The target was a lysozyme inhibitor from Pseudomonas.

Target sequence: MKLTPSLLLGTLFTCCALQATAADQYLPDLVQKAPYKAAYAKMLVLPEWISQAKGTATPLRKVKLGDDTVLVGNVCKPHDCKDNQLVVVFNAKGTQSWGLLATREDSDGAFEKHYLGSPSEAVRALLETTFERDNPDD

Starting minibinder: MTKIEKANELAKEKAGYDVKTILKLAKEFDEYVKKNGYEDKPQKIMADYLFEFLKEKGLITESEI

The predicted pose of the binder on its target:
């Protein structure tokens, strides 16, 4: 009677220490986490690239605004990035957010600007300065 | 106040400024946009679609637009 011991050496070590990539470096990632998710939601109800920040972004920046340190981010519409941009500011605690939605019909036109979340004059000026930094064309 | 700003504030008001309700409306509006093929429309027209969506939900009336 035969019984051959089958040698099964099939240990696939999957590294279980999958680290979530990139910390909160970008607006799309930040708005998935408390408290930023709730703050961002209170700012707007608009299409998914805006409401879920699903688009192209540059790294988040900490910016001093008076005595406060605020967090500044952006996202733009996939495939229409230059003509459809959102700048977002969070307060230091991440409990409030404000936005500048800048849209135009074509790259030769002027942007229409829409302020979200009722920003103060100081926050509005920061939103504008941030937008101008990202769009140095006249 | 732009039309987009008005539509956005009205949606939040009708949600009672409740975060879970706002998030649900945002998701439902995203689905509405996709279902109707509105993703490629100019963003200024999105205010009109948001008003339309809110009316279909029974959250606003024509007089509120």
């Amino acid at each position: 009677m035969k019984l051959t011991p089958s040698l099964l050496l099939g240990t696939l070590f999957t590294c279980c220490a999958l680290q979530a990539t990139a910390a909160d470096q970008y607006l799309p990632d930040l708005v998935q986490k408390a408290p930023y998710k709730a703050a961002y939601a209170k700012m707007l109800v608009l299409p998914e690239w805006i409401s879920q920040a699903k688009g192209t972004a540059t790294p988040l920046r900490k910016v001093k605004l008076g005595d406060d340190t605020v967090l500044v981010g952006n996202v733009c519409k996939p495939h229409d990035c230059k003509d459809n941009q959102l700048v977002v500011v969070f307060n230091a605690k991440g409990t409030q957010s404000w936005g500048l939605l800048a849209t135009r019909e074509d790259s030769d036109g002027a942007f229409e600007k829409h302020y979200l979340g009722s920003p103060s004059e100081a926050v509005r000026a920061l939103l504008e300065t941030t937008f101008e930094r990202d769009n140095p064309d006249d | 106040m732009t039309k987009i700003e008005k539509a956005n504030e009205l949606a939040k008001e009708k949600a009672g400024y409740d975060v879970k309700t706002i998030l649900k409306l945002a998701k439902e509006f995203d689905e509405y946009v996709k279902k109707n093929g509105y993703e490629d429309k100019p963003q200024k027209i999105m205010a009109d679609y948001l008003f339309e969506f809110l009316k279909e939900k029974g959250l606003i009336t024509e007089s509120e637009i």

All structures and binding effects here are computed estimates, and experiments would be needed to confirm them.

The first mutant was A26Q, in the binder's second helix, where alanine only grazed the target's Val45 and Ser51. Predicted affinity increased sharply, making this the best design so far. The glutamine packed against both residues and hydrogen-bonded to the backbone of target Leu44, while binder Lys12 and Ile22 each gave up a packing contact. A longer side chain probably filled space that alanine had left empty and brought a polar tip within reach of the target's main chain.

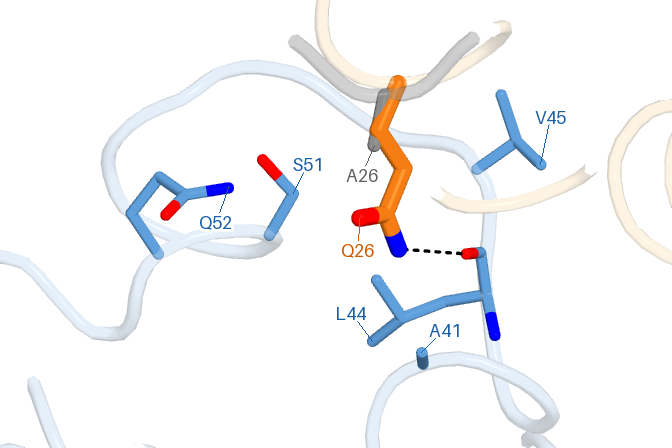
A26Q beside target Leu44, Val45 and Ser51, with the old side chain in gray, the new one in orange and target residues in blue. Throughout, dashed lines are the polar contacts of just the one model drawn; some don't hold up in repeat predictions, and the text doesn't count them.

With Gln26 in place, the next swap was E5H in the first helix. Glu5 packed against the target's His114 and Tyr115 and hydrogen-bonded to the Tyr115 backbone. Predicted affinity was much lower. The mutant could not be placed reliably on the target, so its contacts are unknown, though a histidine ring may be unable to reproduce glutamate's bond to the edge of that strand.

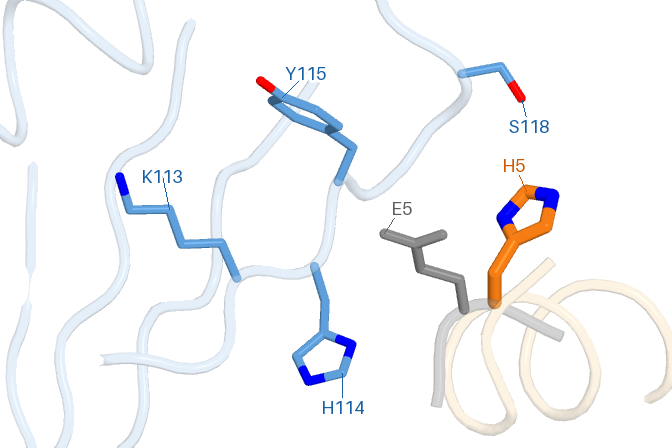
E5H with target Lys113, His114 and Tyr115.

L25F changed a second-helix leucine that just brushed target Val45. The modelled interface deteriorated badly. Phenylalanine made only glancing contact with target Leu44 and Leu46. Some contacts appeared elsewhere, but binder Ile4 came off target Leu46, and binder Lys12 lost its packing and backbone hydrogen bond with target Met43. The rigid ring may have disturbed how the helices sat together.

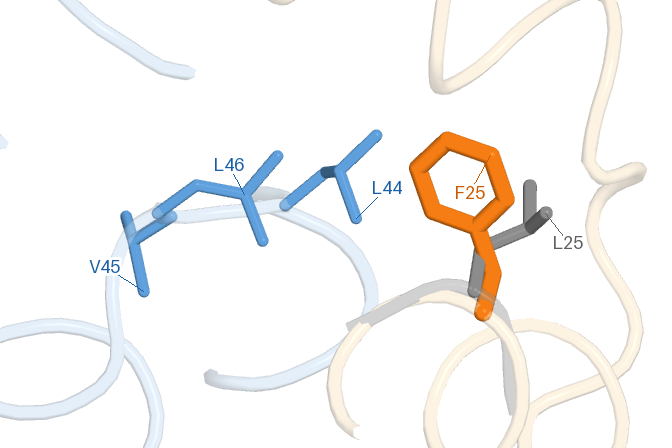
L25F with target Leu44, Val45 and Leu46.

In the same helix, I22V altered an isoleucine resting against target Lys42. This swap was expected to hurt a great deal. Valine only skimmed the target's Ala41, Leu44 and Val45. It is one carbon smaller than isoleucine, which apparently left it too short to pack firmly.

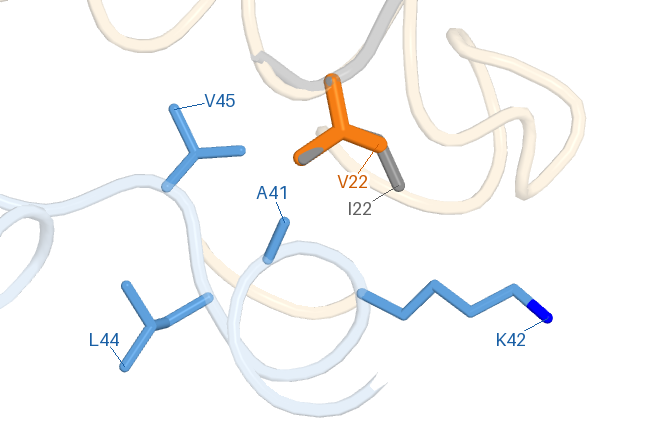
I22V with target Ala41, Lys42, Leu44 and Val45.

Q43N moved to the third helix, where the binder's Gln43 lay against target Trp49 and Thr103. Predicted affinity decreased steeply. Asparagine held no consistent contact with the target, and the accompanying loss of a like-charge approach between binder Asp30 and target Glu48 did not compensate. Since the amide group was retained, the likely problem was reach.

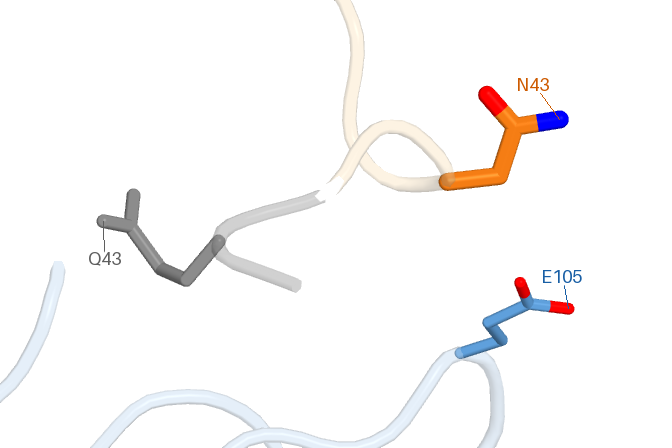
Q43N near target Glu105, with the old binder superimposed on the new pose.

Near the binder's N-terminus, T2Y replaced a threonine that both packed against and hydrogen-bonded to target His114. The mutant's predicted affinity was far lower. Tyrosine still touched the histidine but made no hydrogen bond, and binder Glu5 stopped packing on target Tyr115, although binder Ile22 regained target Ala41. Tyrosine carries its hydroxyl much farther from the backbone, probably too far to serve the same partner.

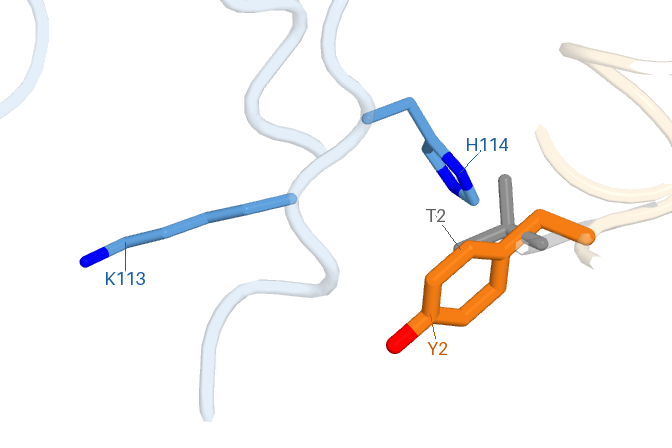
T2Y with target Lys113 and His114.

Q43M returned to the binder glutamine that sat against target Trp49 and Thr103. The modelled interface improved, and this mutant, carrying Gln26 and Met43, became the best design so far. Methionine kept the Thr103 contact and exchanged Trp49 for the target's Pro47 and Ile50. The gain came despite binder Ile4 leaving target Leu46 and binder Lys44 losing a salt bridge to target Glu105. Together with the asparagine result, this suggests a site that needs a long side chain and prefers a nonpolar one.

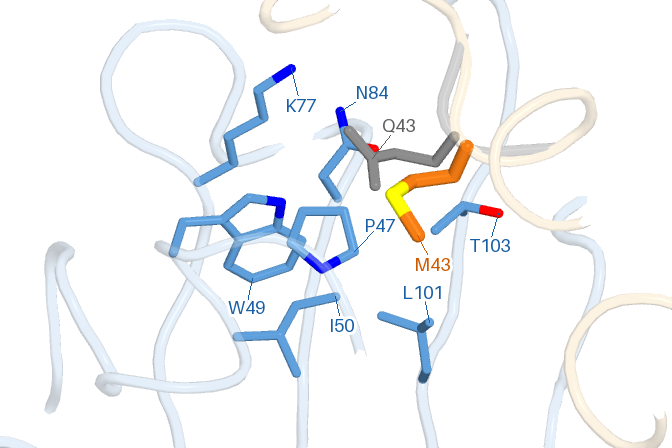
Q43M with target Pro47, Trp49, Ile50 and Thr103.

Q26M put methionine in place of the binder glutamine that bonded to the target's Leu44 backbone and packed against Val45 and Ser51. Predicted affinity decreased by a wide margin. Methionine kept that packing and added target Ala41, and the salt bridge from binder Lys44 to target Glu105 even returned, but the backbone hydrogen bond was gone. Alanine and methionine both lacked that bond and both fared much worse than glutamine, so the amide probably mattered more than simply filling the space.

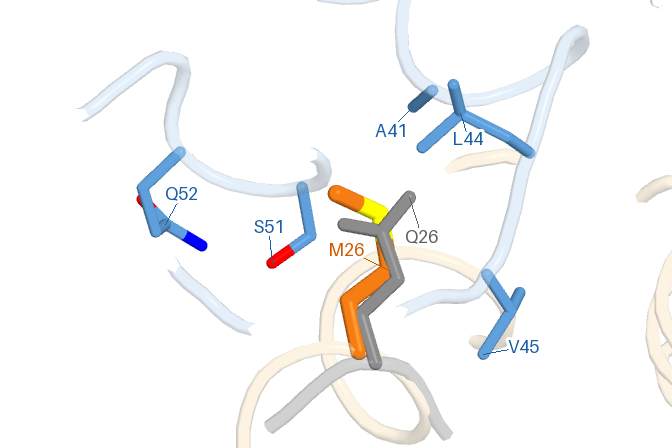
Q26M with target Ala41, Leu44, Val45 and Ser51.

Back in the first helix, K12L replaced a lysine that hydrogen-bonded to the backbones of target Lys42 and Met43 and packed against the latter. This was expected to help, and Leu12 joined Gln26 and Met43 in the best design so far. Leucine lay across the target's Lys42, Met43 and Leu44, while binder Gln26 lost its packing on target Val45. Broader nonpolar contact seems to have outweighed the hydrogen bonds, which a flexible lysine must shed water to form. Removing a positive charge beside a target lysine may also have contributed.

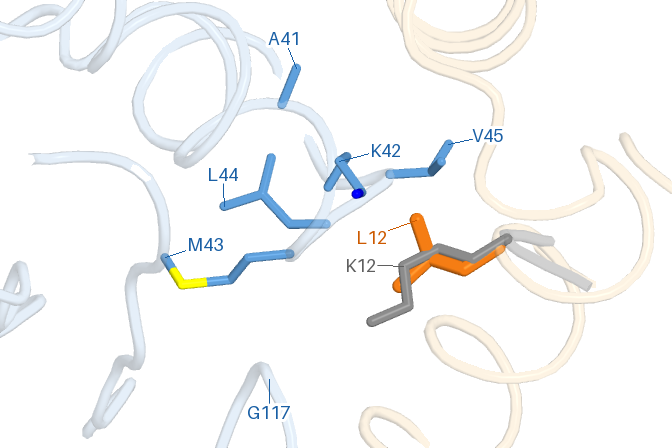
K12L with target Lys42, Met43 and Leu44.

E39Q removed the charge from a glutamate in the loop before the binder's third helix, at the fringe of target Lys77. Predicted affinity was essentially unchanged, so the glutamate stayed. Glutamine made equally faint contact, suggesting that the opposite charges had been contributing little.

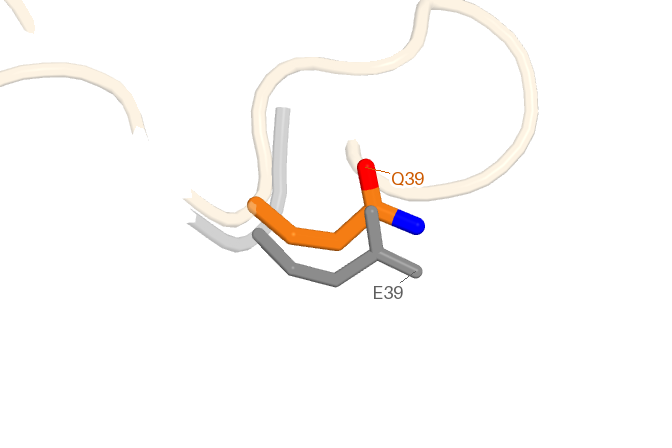
E39Q, with no target residue close enough to be drawn.

Next came L12F, at the binder leucine spanning target Lys42, Met43 and Leu44. The modelled interface deteriorated markedly. Phenylalanine touched all three plus target Val45, and several packing contacts appeared elsewhere. However, binder Asn8 lost its hydrogen bond to the target's Met43 backbone, and binder Ala11 came away from target Val45. The ring probably crowded its neighbors in the helix, whereas leucine supplied nonpolar surface at a size that fitted.

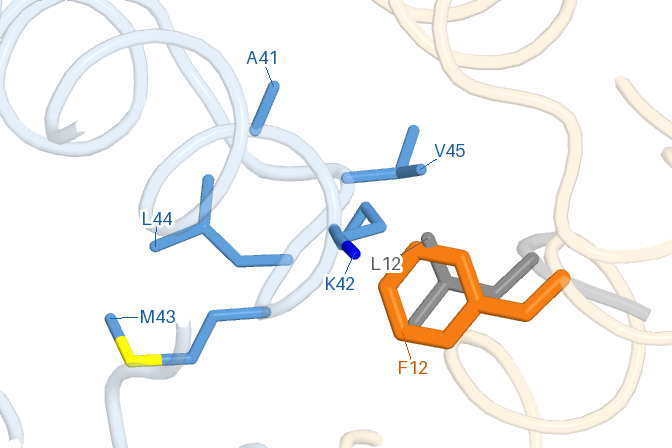
L12F with target Lys42, Met43, Leu44 and Val45.

P42K changed a proline just ahead of the binder's third helix that leaned on target Glu105. The swap was expected neither to help nor to hurt, and it was not kept. Lysine preserved the packing and added a hydrogen bond to the Glu105 backbone, but formed no salt bridge. That modest addition may have been offset by losing proline's rigidity.

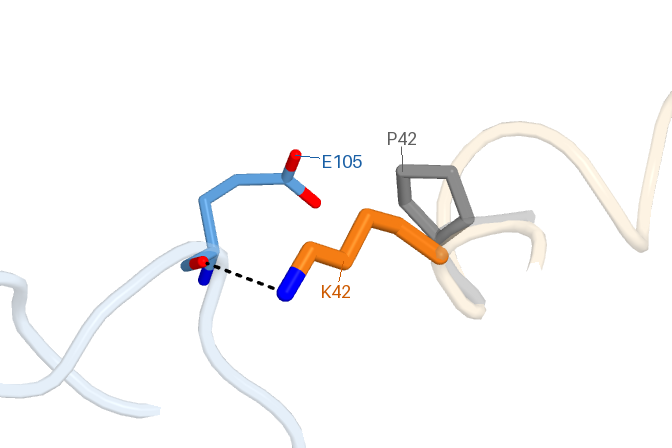
P42K with target Glu105.

V19I added a carbon to a second-helix valine that packed against the target's Ala38 and Lys42. Predicted affinity stayed about level, and valine was retained. Isoleucine contacted only Ala38, so the extra bulk apparently found no further surface to cover.

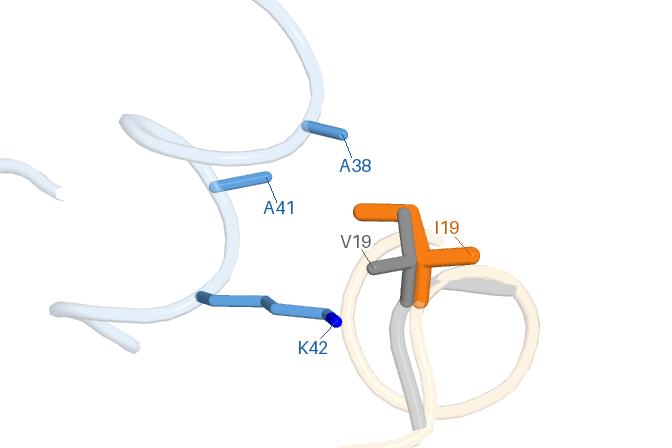
V19I with target Ala38, Ala41 and Lys42.

In the first helix, I4R replaced an isoleucine that packed against target His114. Predicted affinity was far lower for this mutant. No dependable binding arrangement emerged, which leaves the explanation tentative. In the starting design the isoleucine had also touched target Leu46 and Leu101, and such greasy surroundings would be a poor home for a long, charged arginine.

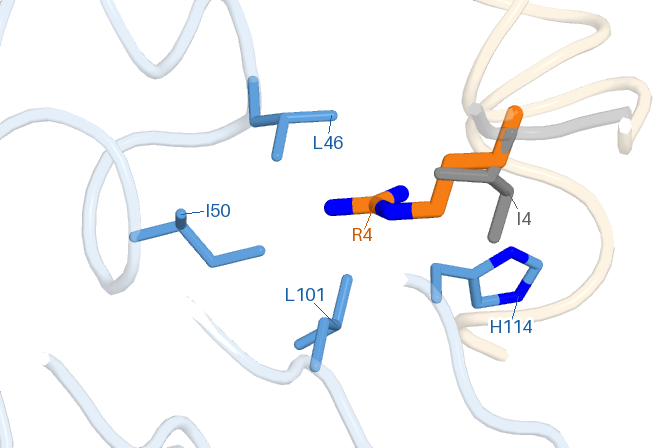
I4R with target Leu46, Ile50, Leu101 and His114.

Y17F removed the hydroxyl from a tyrosine between the binder's first two helices that only grazed target Lys42. The modelled interface was much the same, and the swap was set aside. Phenylalanine touched the lysine just as lightly, so the hydroxyl seems to have had little role in binding.

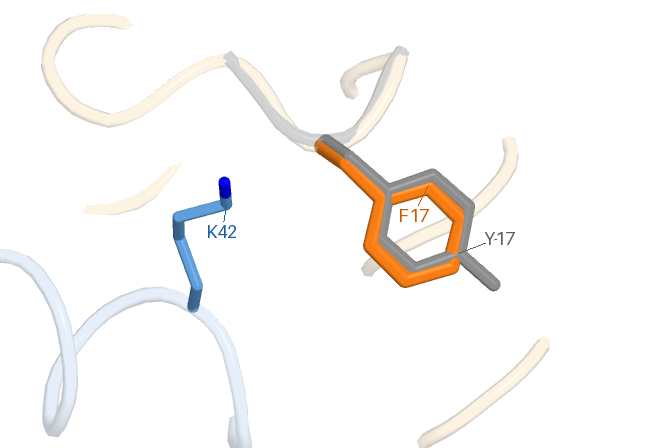
Y17F with target Lys42.

L25M revisited the binder leucine at the edge of target Val45. Predicted affinity hardly moved, and leucine remained. Methionine did pack against Val45, and binder Gln26 regained its own contact there, yet neither brought a detectable benefit. The position appeared to tolerate a flexible chain of about leucine's size far better than phenylalanine's ring.

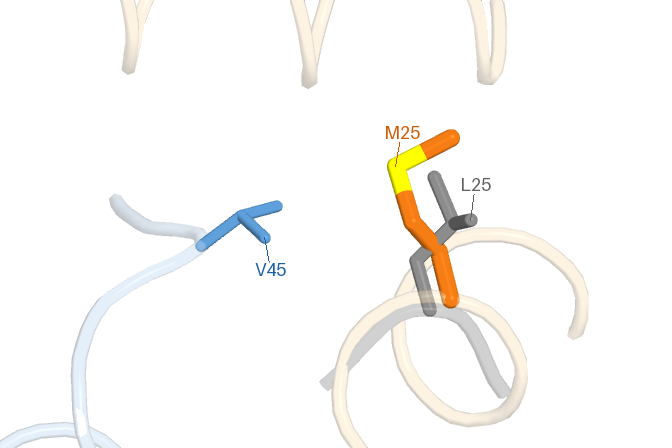
L25M with target Val45.

E39D shortened the binder's loop glutamate, still only marginally in touch with target Lys77. It made no real difference to predicted affinity and was not carried forward. Aspartate likewise just brushed the lysine, so length seemed to matter as little as charge.

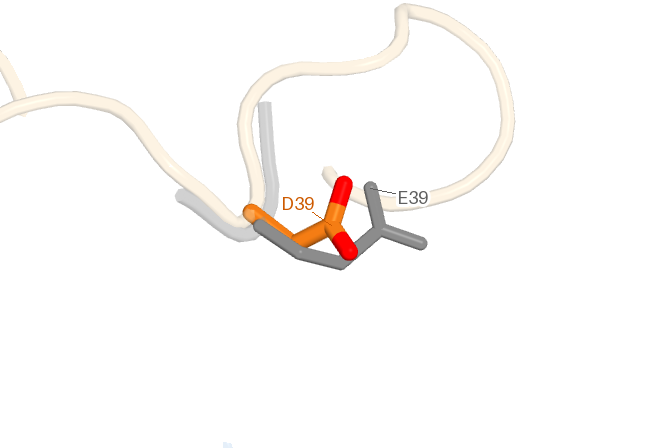
E39D, with no target residue near enough to show.

E39L put a nonpolar side chain in place of that same glutamate on the outskirts of target Lys77. The modelled interface neither improved nor deteriorated, and glutamate was kept. Leucine also made only slight contact. With acidic, amide and nonpolar residues all behaving alike, this position probably lay too far out to matter.

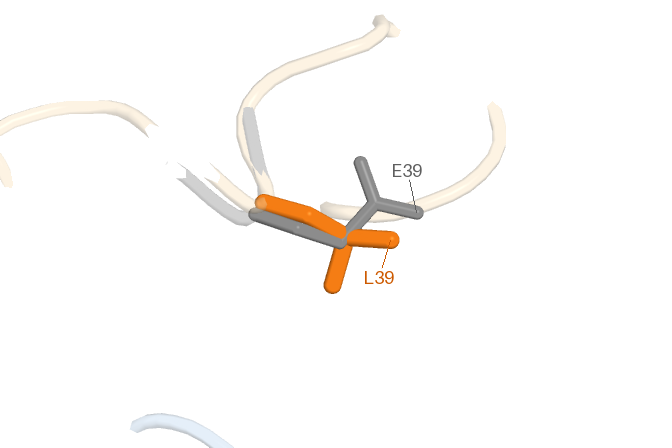
E39L, with no target residue within drawing range.

The best design overall was K12L+A26Q+Q43M. Its interface was modelled with confidence, and its predicted affinity was far higher than that of the starting design.

Final sequence: MTKIEKANELALEKAGYDVKTILKLQKEFDEYVKKNGYEDKPMKIMADYLFEFLKEKGLITESEI

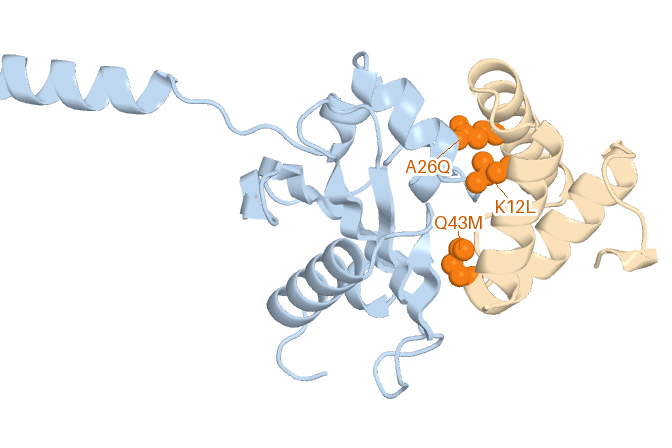
The final complex, with the target in pale blue, the binder in pale orange and the side chains that differ from the start as orange spheres.

Overall, the predictions favored a binder that covered the target's stretch from Lys42 to Ser51 with well-sized nonpolar side chains while hydrogen-bonding to its backbone. On the binder, that meant glutamine at 26 to reach the target's Leu44 backbone, leucine at 12 to lie across target Lys42 to Leu44, and a long nonpolar residue such as methionine at 43 to meet target Pro47, Ile50 and Thr103. Binder position 22 needed isoleucine's reach. Binder Asn8 also bonded to the backbone of this stretch, although it was never swapped itself.

The other sensitive patch was the target strand at His114 and Tyr115. There the predictions favored keeping the binder's small hydrogen-bonding Thr2, nonpolar Ile4 and backbone-bonding Glu5, while the swaps tried at binder positions 17, 19, 39 and 42 offered little either way. They argued against aromatic rings at binder positions 2, 5, 12 and 25, shorter side chains at 22 and 43, arginine at 4, and giving up the amide at 26, even in return for more packing.